# Designing a minibinder for a DUF1844 domain-containing protein

The binder covers a largely nonpolar surface on its target, a DUF1844 domain-containing protein from Acidobacteriota: one face of a helix and the loops on either side.

Target sequence: MSEHDHHLPPATFEFLVLSLRVQAEIHLGLYPAPDGATADINVARHTIDLLAVLQAKTKGNLSIEEQRLLDNTLTELRFRFVQASQASRPPQPAEHKPEEQTEPPAQAEPPASNG

Starting binder, 89 residues: NNPEDARRRRAQRRAFIRAIDVAEDGTDEEIREVIEETREVRGEAKNSRVKRLLTIIEYLLKKILENGDDGRQERPDVIQVLYVLFLNL

Predicted structure:
């Protein structure tokens, strides 16, 4: 509109996606933060869900490049969400499925006959 | 009307605008000057959200200073990310 608005980026679909991506990345802890700042994976999840809503509502109305940007953004953010969720828990020596895949074993825990 | 608060707000806005300007067409020396300004403004900031945004600005400007393929990334243009941060001020 005016030359004073050189600090206002164009209103494009790509910028909308970027805005949501940056918001999610901040709350995933993917940018450096000052001491005392914490990631908030619930806000990150919400922001990723907003991008998924955008994907559904724009289906069939995006250029190939716009669709690819949105799909790639969601794929990358979901991957980083999993990483951030693991980092926000205390480290566990065995996060492998074999340790968590303890189906209710018939006698895994102290059977009275095992002394 | 607190003149110290007004001064801090002006310094914060100036640092954001200068970061965009030097990212677009600044020399390495100009970028380093804005990095130092960003650090100073962050040290005086009272608002934790502003501190976080200024920390990210410093990070992004440092990425511009990287040369060759060491600084290459698939992420969106640093300038566009700086605009996102500015709109969140």
């Amino acid at each position: 509109m005016s030359e004073h608005d050189h600090h206002l980026p164009p209103a494009t679909f790509e910028f909308l996606v970027l805005s949501l991506r940056v918001q999610a990345e901040i709350h995933l802890g993917l940018y450096p933060a000052p001491d005392g700042a914490t990631a908030d994976i619930n806000v990150a999840r919400h922001t990723i869900d907003l991008l998924a809503v955008l994907q559904a509502k724009t289906k069939g109305n995006l250029s190939i490049e716009e669709q690819r940007l949105l799909d790639n953004t969601l794929t990358e953010l979901r991957f980083r969400f999993v990483q951030a969720s693991q980092a926000s828990r205390p480290p566990q020596p065995a996060e492998h499925k074999p340790e968590e895949q303890t189906e209710p074993p018939a006698q895994a825990e102290p059977p009275a006959s095992n002394g | 009307n607190n003149p110290e608060d007004a001064r801090r707000r002006r310094a914060q806005r100036r640092a954001f605008i200068r970061a965009i300007d030097v990212a677009e067409d600044g020399t390495d020396e100009e970028i380093r000057e804005v990095i130092e300004e960003t650090r100073e403004v962050r040290g005086e900031a009272k608002n934790s959200r502003v501190k976080r945004l200024l920390t990210i600005i410093e990070y992004l400007l440092k990425k511009i200073l990287e040369n060759g393929d060491d600084g290459r990334q698939e992420r969106p243009d640093v300038i566009q990310v700086l605009y996102v941060l500015f709109l969140n001020l």

Binder helix 3 lies against target Ile26 and the loop from Tyr31 to Thr38, while helix 4 covers target His7, Pro9, Phe15, Leu18, Ser19 and Val22. All structures and binding changes here are computed predictions, not observations. Every substitution is in the binder, and each variant is built on and compared with the running best.

## p.Asp28Ala and p.Tyr83Trp

What happens when Tyr83, against target His7, Pro9 and Phe15, becomes tryptophan, and noncontacting Asp28 becomes alanine?

Prediction: Modelled affinity rises, and both substitutions carry forward. Trp83 keeps those partners and adds target Leu8, so its larger ring probably covers the loop better.

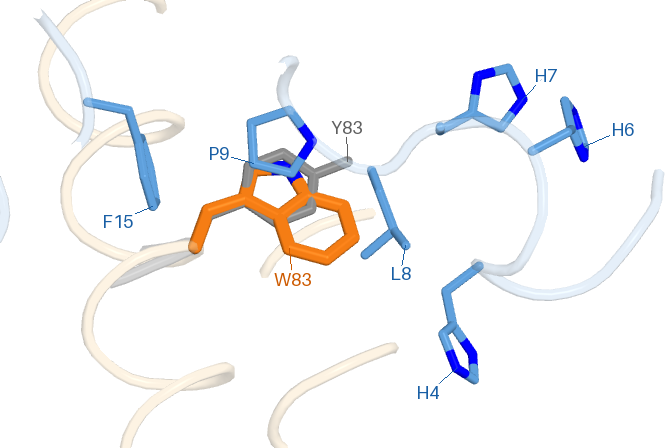
p.Tyr83Trp near target His7, Leu8, Pro9 and Phe15, with the old side chain gray, the new orange and the target blue. Each close-up shows one of several predicted models, with close polar atoms joined by dashes; only those that persist from model to model count as bonds in the text.

## p.Arg52Ser and p.Gln80Leu

Arg52 rests on target Ile26 and Pro34, and Gln80 on target Leu18. How do serine and leucine compare?

Prediction: The pair is expected to impair binding severely. Leu80 adds target Phe15, but Ser52 only grazes Pro34 and Thr38, suggesting that serine is too short.

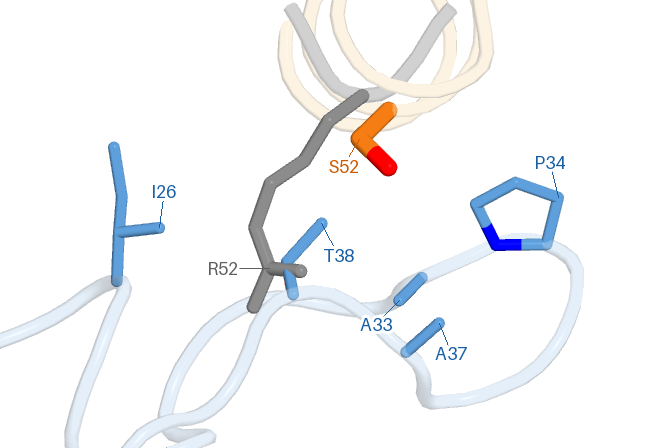
p.Arg52Ser near target Ile26, Pro34 and Thr38.

## p.Arg49His and p.Pro76Glu

Neither Arg49 nor Pro76 steadily touches the target. Does replacing them matter?

Prediction: The changes are computed to stabilize the complex, and both are kept. Neither new residue makes steady contact, and binder Gln80 loses target Leu18, so contacts do not explain the gain.

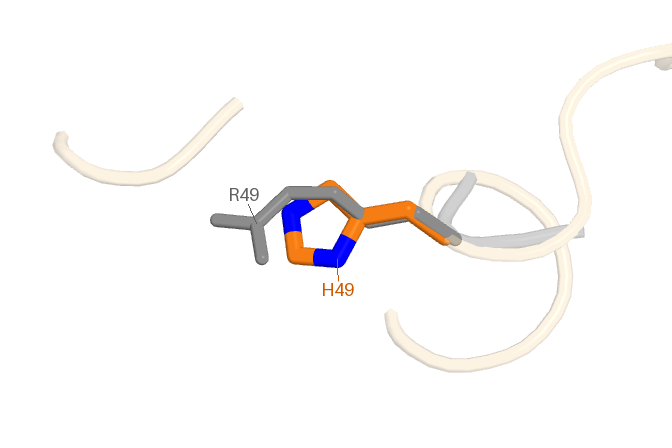
p.Arg49His, with the old binder laid onto the new pose and no target residue close enough to draw.

## p.Arg52Leu and p.Glu74Ile

What if leucine takes Arg52's place against target Ile26 and Pro34, while noncontacting Glu74 becomes isoleucine?

Prediction: Computed affinity falls. Leu52 meets target Ala33 and Pro34 but misses Ile26, perhaps for lack of reach. Ile74 makes no lasting contact.

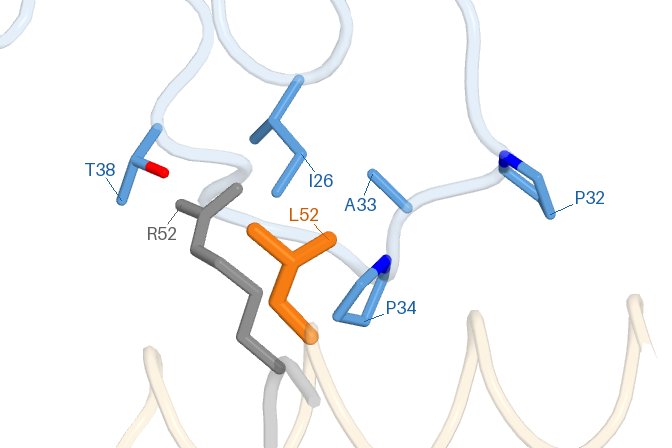
p.Arg52Leu near target Ile26, Ala33 and Pro34.

## p.Ile20Met and p.Leu87Arg

Leu87 leans on target Phe15, while Ile20 has no steady partner. What do arginine at 87 and methionine at 20 bring?

Prediction: They are expected to be highly damaging. Arg87 hardly meets target Phe15, and binder Trp83 loses that ring too. A charge probably suits this nonpolar patch poorly.

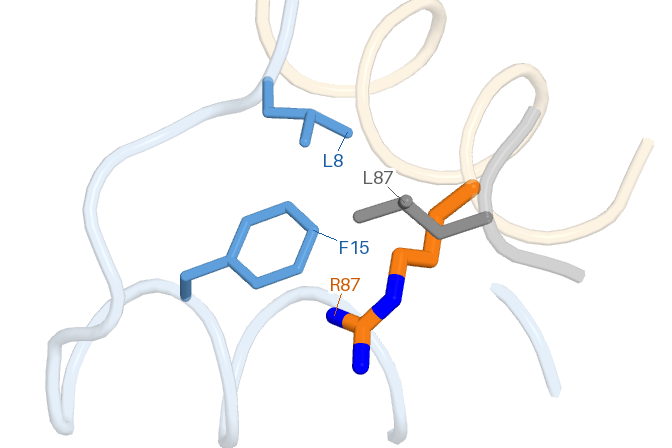
p.Leu87Arg near target Leu8 and Phe15.

## p.Ile57Ala and p.Val81Ile

Val81 touches target Val22, and Ile57 lacks steady contact. What comes of enlarging the first and trimming the second?

Prediction: Binding is expected to improve, making this the running best. Ile81 still meets Val22 and may fit more snugly, but noncontacting Ala57 could also be responsible.

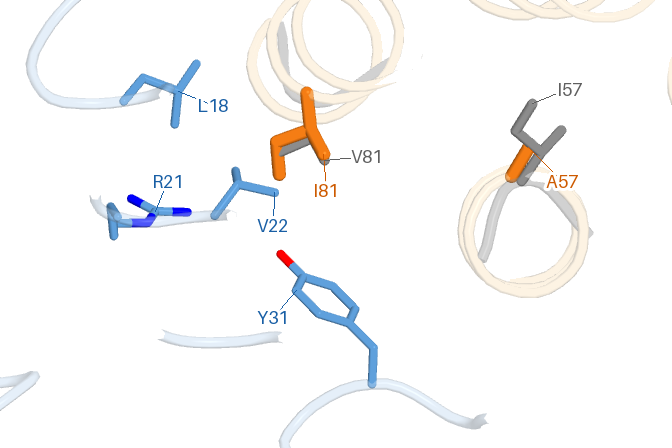
p.Val81Ile and p.Ile57Ala, with target Leu18, Val22 and Tyr31.

## p.Arg52Lys and p.Leu87His

Arg52 now hydrogen-bonds to the target's Thr38 backbone besides touching Ile26 and Pro34, and Leu87 meets target Phe15. Can lysine and histidine stand in?

Prediction: Modelled affinity falls steeply. Lys52 touches only target Thr38, without the hydrogen bond, and His87 trades target Phe15 for Pro9. Either loss could be the cause.

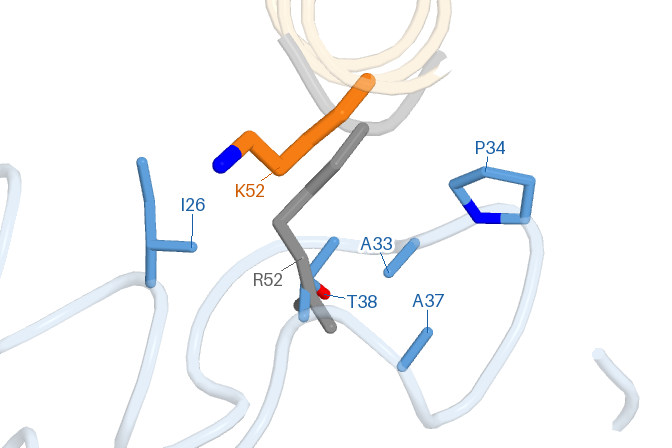
p.Arg52Lys near target Ile26, Pro34 and Thr38.

## p.Arg52Phe and p.Thr55Val

Arg52 spans target Ile26, Pro34 and Thr38, while Thr55 lines target Pro32, Ala33 and Pro34. What if both turn nonpolar?

Prediction: The complex is destabilized in the model. Phe52 packs broadly but cannot hydrogen-bond through its side chain, and Val55 loses Ala33. This loop may prefer some polarity.

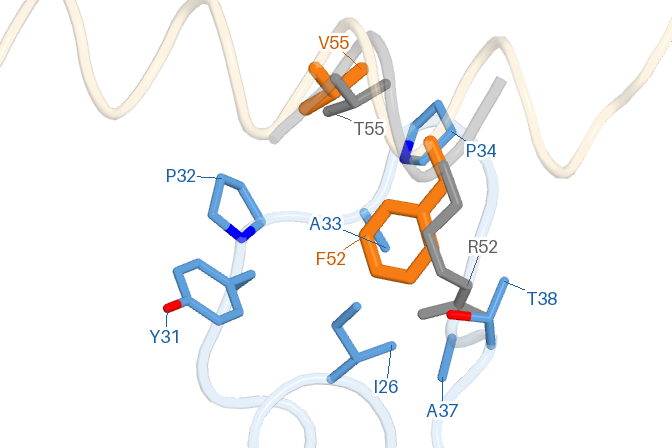
p.Arg52Phe and p.Thr55Val near target Ile26, Pro32, Ala33 and Pro34.

## p.Leu53Val and p.Trp83Phe

Leu53 brushes target Ile26, and Trp83 covers target Leu8, Pro9 and Phe15. How do smaller side chains fare?

Prediction: Binding is expected to be greatly impaired. Val53 has no steady contact, and Phe83 exchanges target Leu8 for His7. Reduced nonpolar bulk at either position may be the reason.

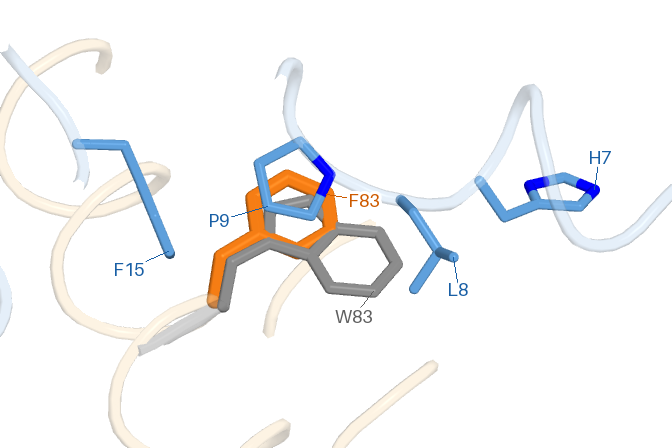
p.Trp83Phe near target His7, Leu8, Pro9 and Phe15.

## p.Asp21Glu and p.Ile81Val

Asp21 hydrogen-bonds to target His4, and Ile81 meets target Val22. What follows from lengthening one and shortening the other?

Prediction: Computed affinity is about unchanged, and the running best stays. Glu21 loses the bond while Val81 keeps Val22, suggesting that neither the bond nor the extra carbon is essential.

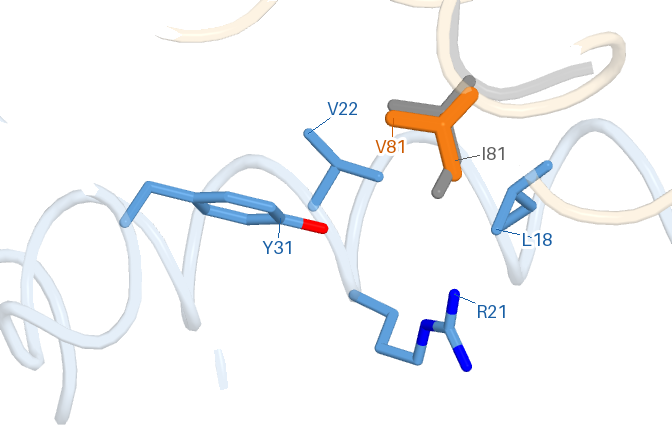
p.Ile81Val near target Leu18, Val22 and Tyr31.

## p.Arg52Phe and p.Ile56Met

Arg52 touches target Ile26, Pro34 and Thr38, and Ile56 touches target Ile26 and Tyr31. What about phenylalanine and methionine?

Prediction: Modelled affinity drops sharply. Met56 keeps its partners, but Phe52 lacks Pro34 and the hydrogen bond, and binder Thr55 loses target Ala33. Methionine may compound the cost by shifting the loop.

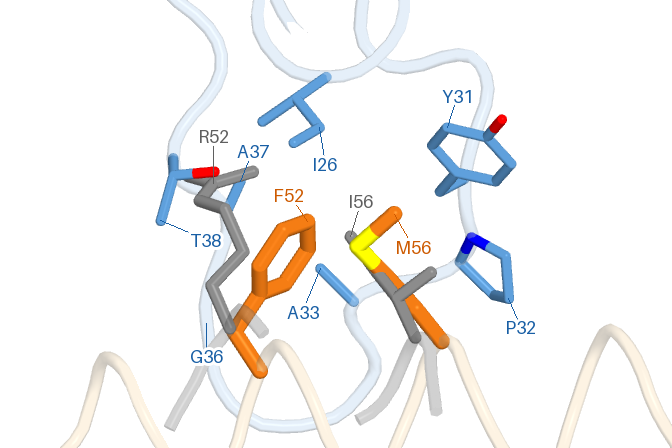
p.Arg52Phe and p.Ile56Met near target Ile26, Tyr31 and Thr38.

## p.Glu24Leu and p.Tyr59Val

What if Tyr59, against target Tyr31 and Pro32, becomes valine, and noncontacting Glu24 becomes leucine?

Prediction: The pair is computed to destabilize the complex strongly. Val59 retains only target Pro32, which binder Thr55 now loses. The aromatic ring plausibly helps seat this loop.

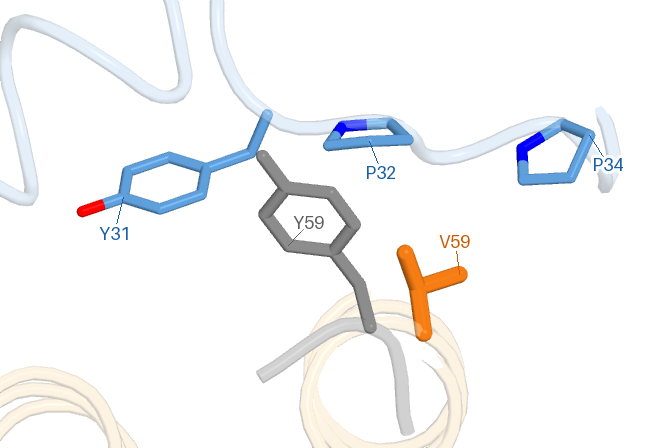
p.Tyr59Val near target Tyr31 and Pro32.

## p.Arg52Ala and p.Trp83Tyr

Arg52 engages target Ile26, Pro34 and Thr38, and Trp83 engages target Leu8, Pro9 and Phe15. How do alanine and tyrosine serve?

Prediction: They are expected to be very damaging. Ala52 merely skims the loop, and Tyr83 swaps target Leu8 for His7. Both losses may contribute.

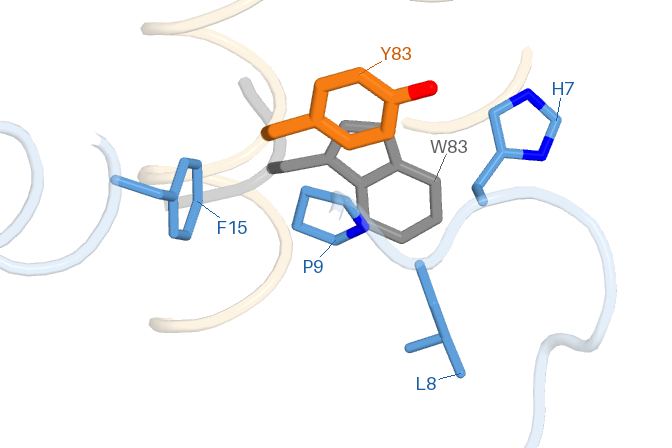
p.Trp83Tyr near target His7, Leu8, Pro9 and Phe15.

## p.Arg52Glu and p.Ile81His

What if Arg52, beside target Ile26, Pro34 and Thr38, reverses charge, while Ile81, on target Val22, becomes histidine?

Prediction: A large fall in affinity is computed. Glu52 hydrogen-bonds to Thr38 but loses Ile26, and His81 makes only glancing contacts. Weaker nonpolar packing is a likely cause.

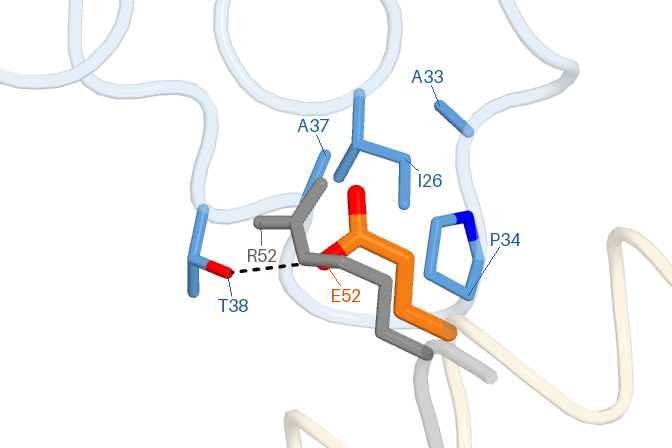
p.Arg52Glu near target Ile26, Pro34 and Thr38.

## p.Asp21Glu and p.Leu87Pro

Asp21 bonds to target His4, and Leu87 rests on target Phe15. What do glutamate and proline do?

Prediction: Modelled binding is severely impaired. Glu21 loses its bond, as it did when tolerated earlier. Suspicion therefore falls on Pro87, which leaves target Phe15 for Pro9 and may distort helix 4.

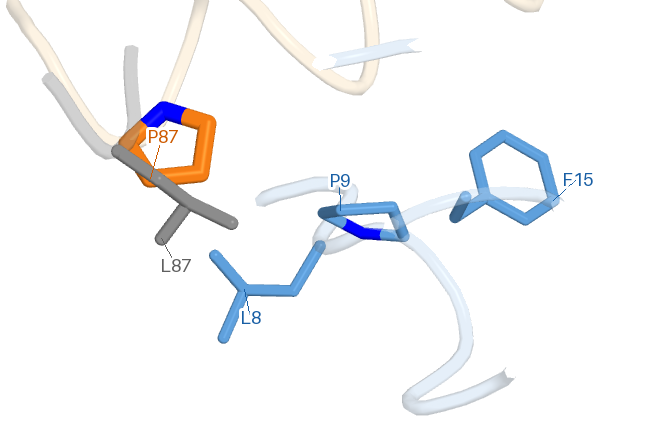
p.Leu87Pro near target Pro9 and Phe15.

## p.Gln80Arg and p.Trp83Tyr

Gln80 grazes target Pro9, Phe15 and Leu18, while Trp83 covers target Leu8, Pro9 and Phe15. How do arginine and tyrosine compare?

Prediction: Expected affinity falls. Arg80 settles on Leu18, and Tyr83 keeps tryptophan's partners while adding target His7, so contacts offer no clear explanation.

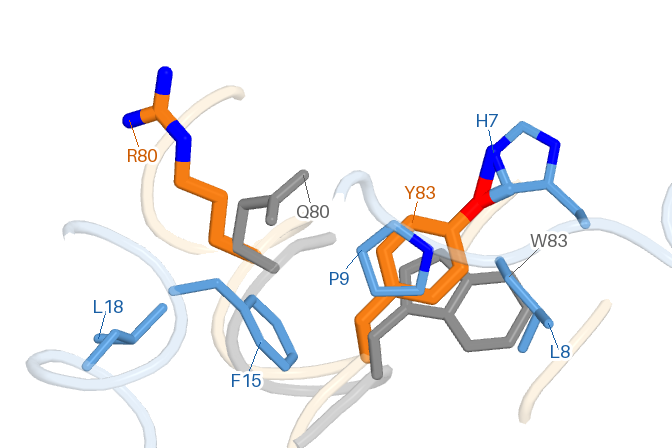
p.Trp83Tyr and p.Gln80Arg near target Leu8, Pro9, Phe15 and Leu18.

## p.Lys51Gln and p.Arg52His

Lys51 brushes target Pro34, and Arg52 holds target Ile26, Pro34 and Thr38. What changes with glutamine and histidine?

Prediction: The pair is tolerated in the model, without displacing the running best. Gln51 still brushes Pro34, and His52 lies on target Ala33 and Pro34. Its polar ring may compensate for the lost contacts.

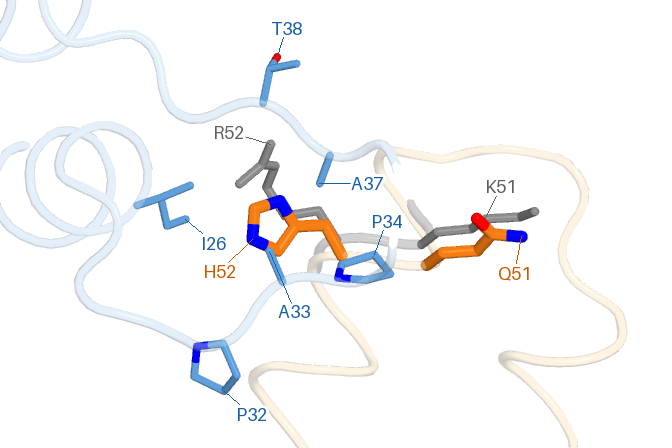
p.Arg52His and p.Lys51Gln near target Ala33, Pro34 and Thr38.

## p.Glu36Ser and p.Gln80Arg

What if Gln80, lightly touching target Pro9, Phe15 and Leu18, becomes arginine, and noncontacting Glu36 becomes serine?

Prediction: Computed affinity holds roughly level, and neither substitution is kept. Arg80 again meets Leu18, apparently harmlessly, which points to Tyr83 as the cost in their earlier pairing.

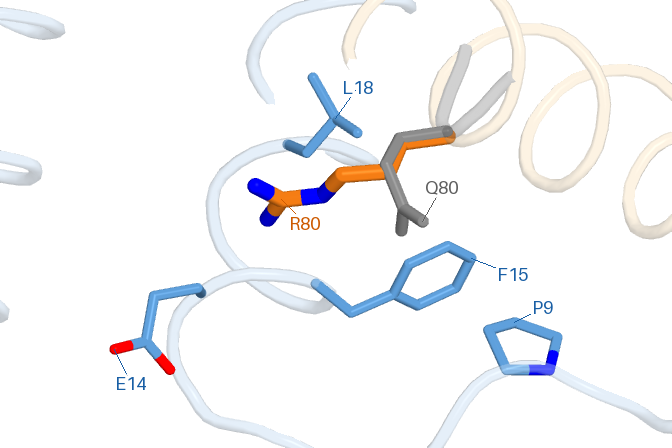
p.Gln80Arg near target Pro9, Glu14, Phe15 and Leu18.

## What this target wants from a binder

The overall best carries p.Asp28Ala, p.Arg49His, p.Ile57Ala, p.Pro76Glu, p.Val81Ile and p.Tyr83Trp. It is predicted to bind far better than the starting design, with a confidently modelled interface.

Final sequence: NNPEDARRRRAQRRAFIRAIDVAEDGTAEEIREVIEETREVRGEAKNSHVKRLLTIAEYLLKKILENGDDGRQEREDVIQILWVLFLNL

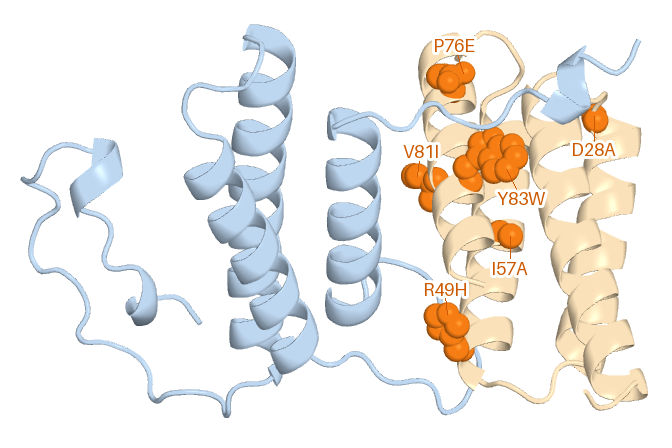
The final complex, with the target pale blue, the binder pale orange and substituted side chains as orange spheres.

On binder helix 4, the predictions favor a nonpolar face: tryptophan at 83 over target Leu8, Pro9 and Phe15, leucine at 87 on Phe15, and isoleucine or valine at 81 on Val22. Binder Val84, never varied, sits against the target helix.

On helix 3, they favor Thr55, Ile56 and Tyr59 against target Ile26 and the following loop. Arginine at 52 supplies both packing and a backbone hydrogen bond, though histidine is tolerated alongside Gln51.

Substitutions come in pairs here, so individual effects are inferred. With that caution, the predictions disfavor small residues at 52 or 59, smaller rings at 83, histidine at 81, and arginine, histidine or proline at 87.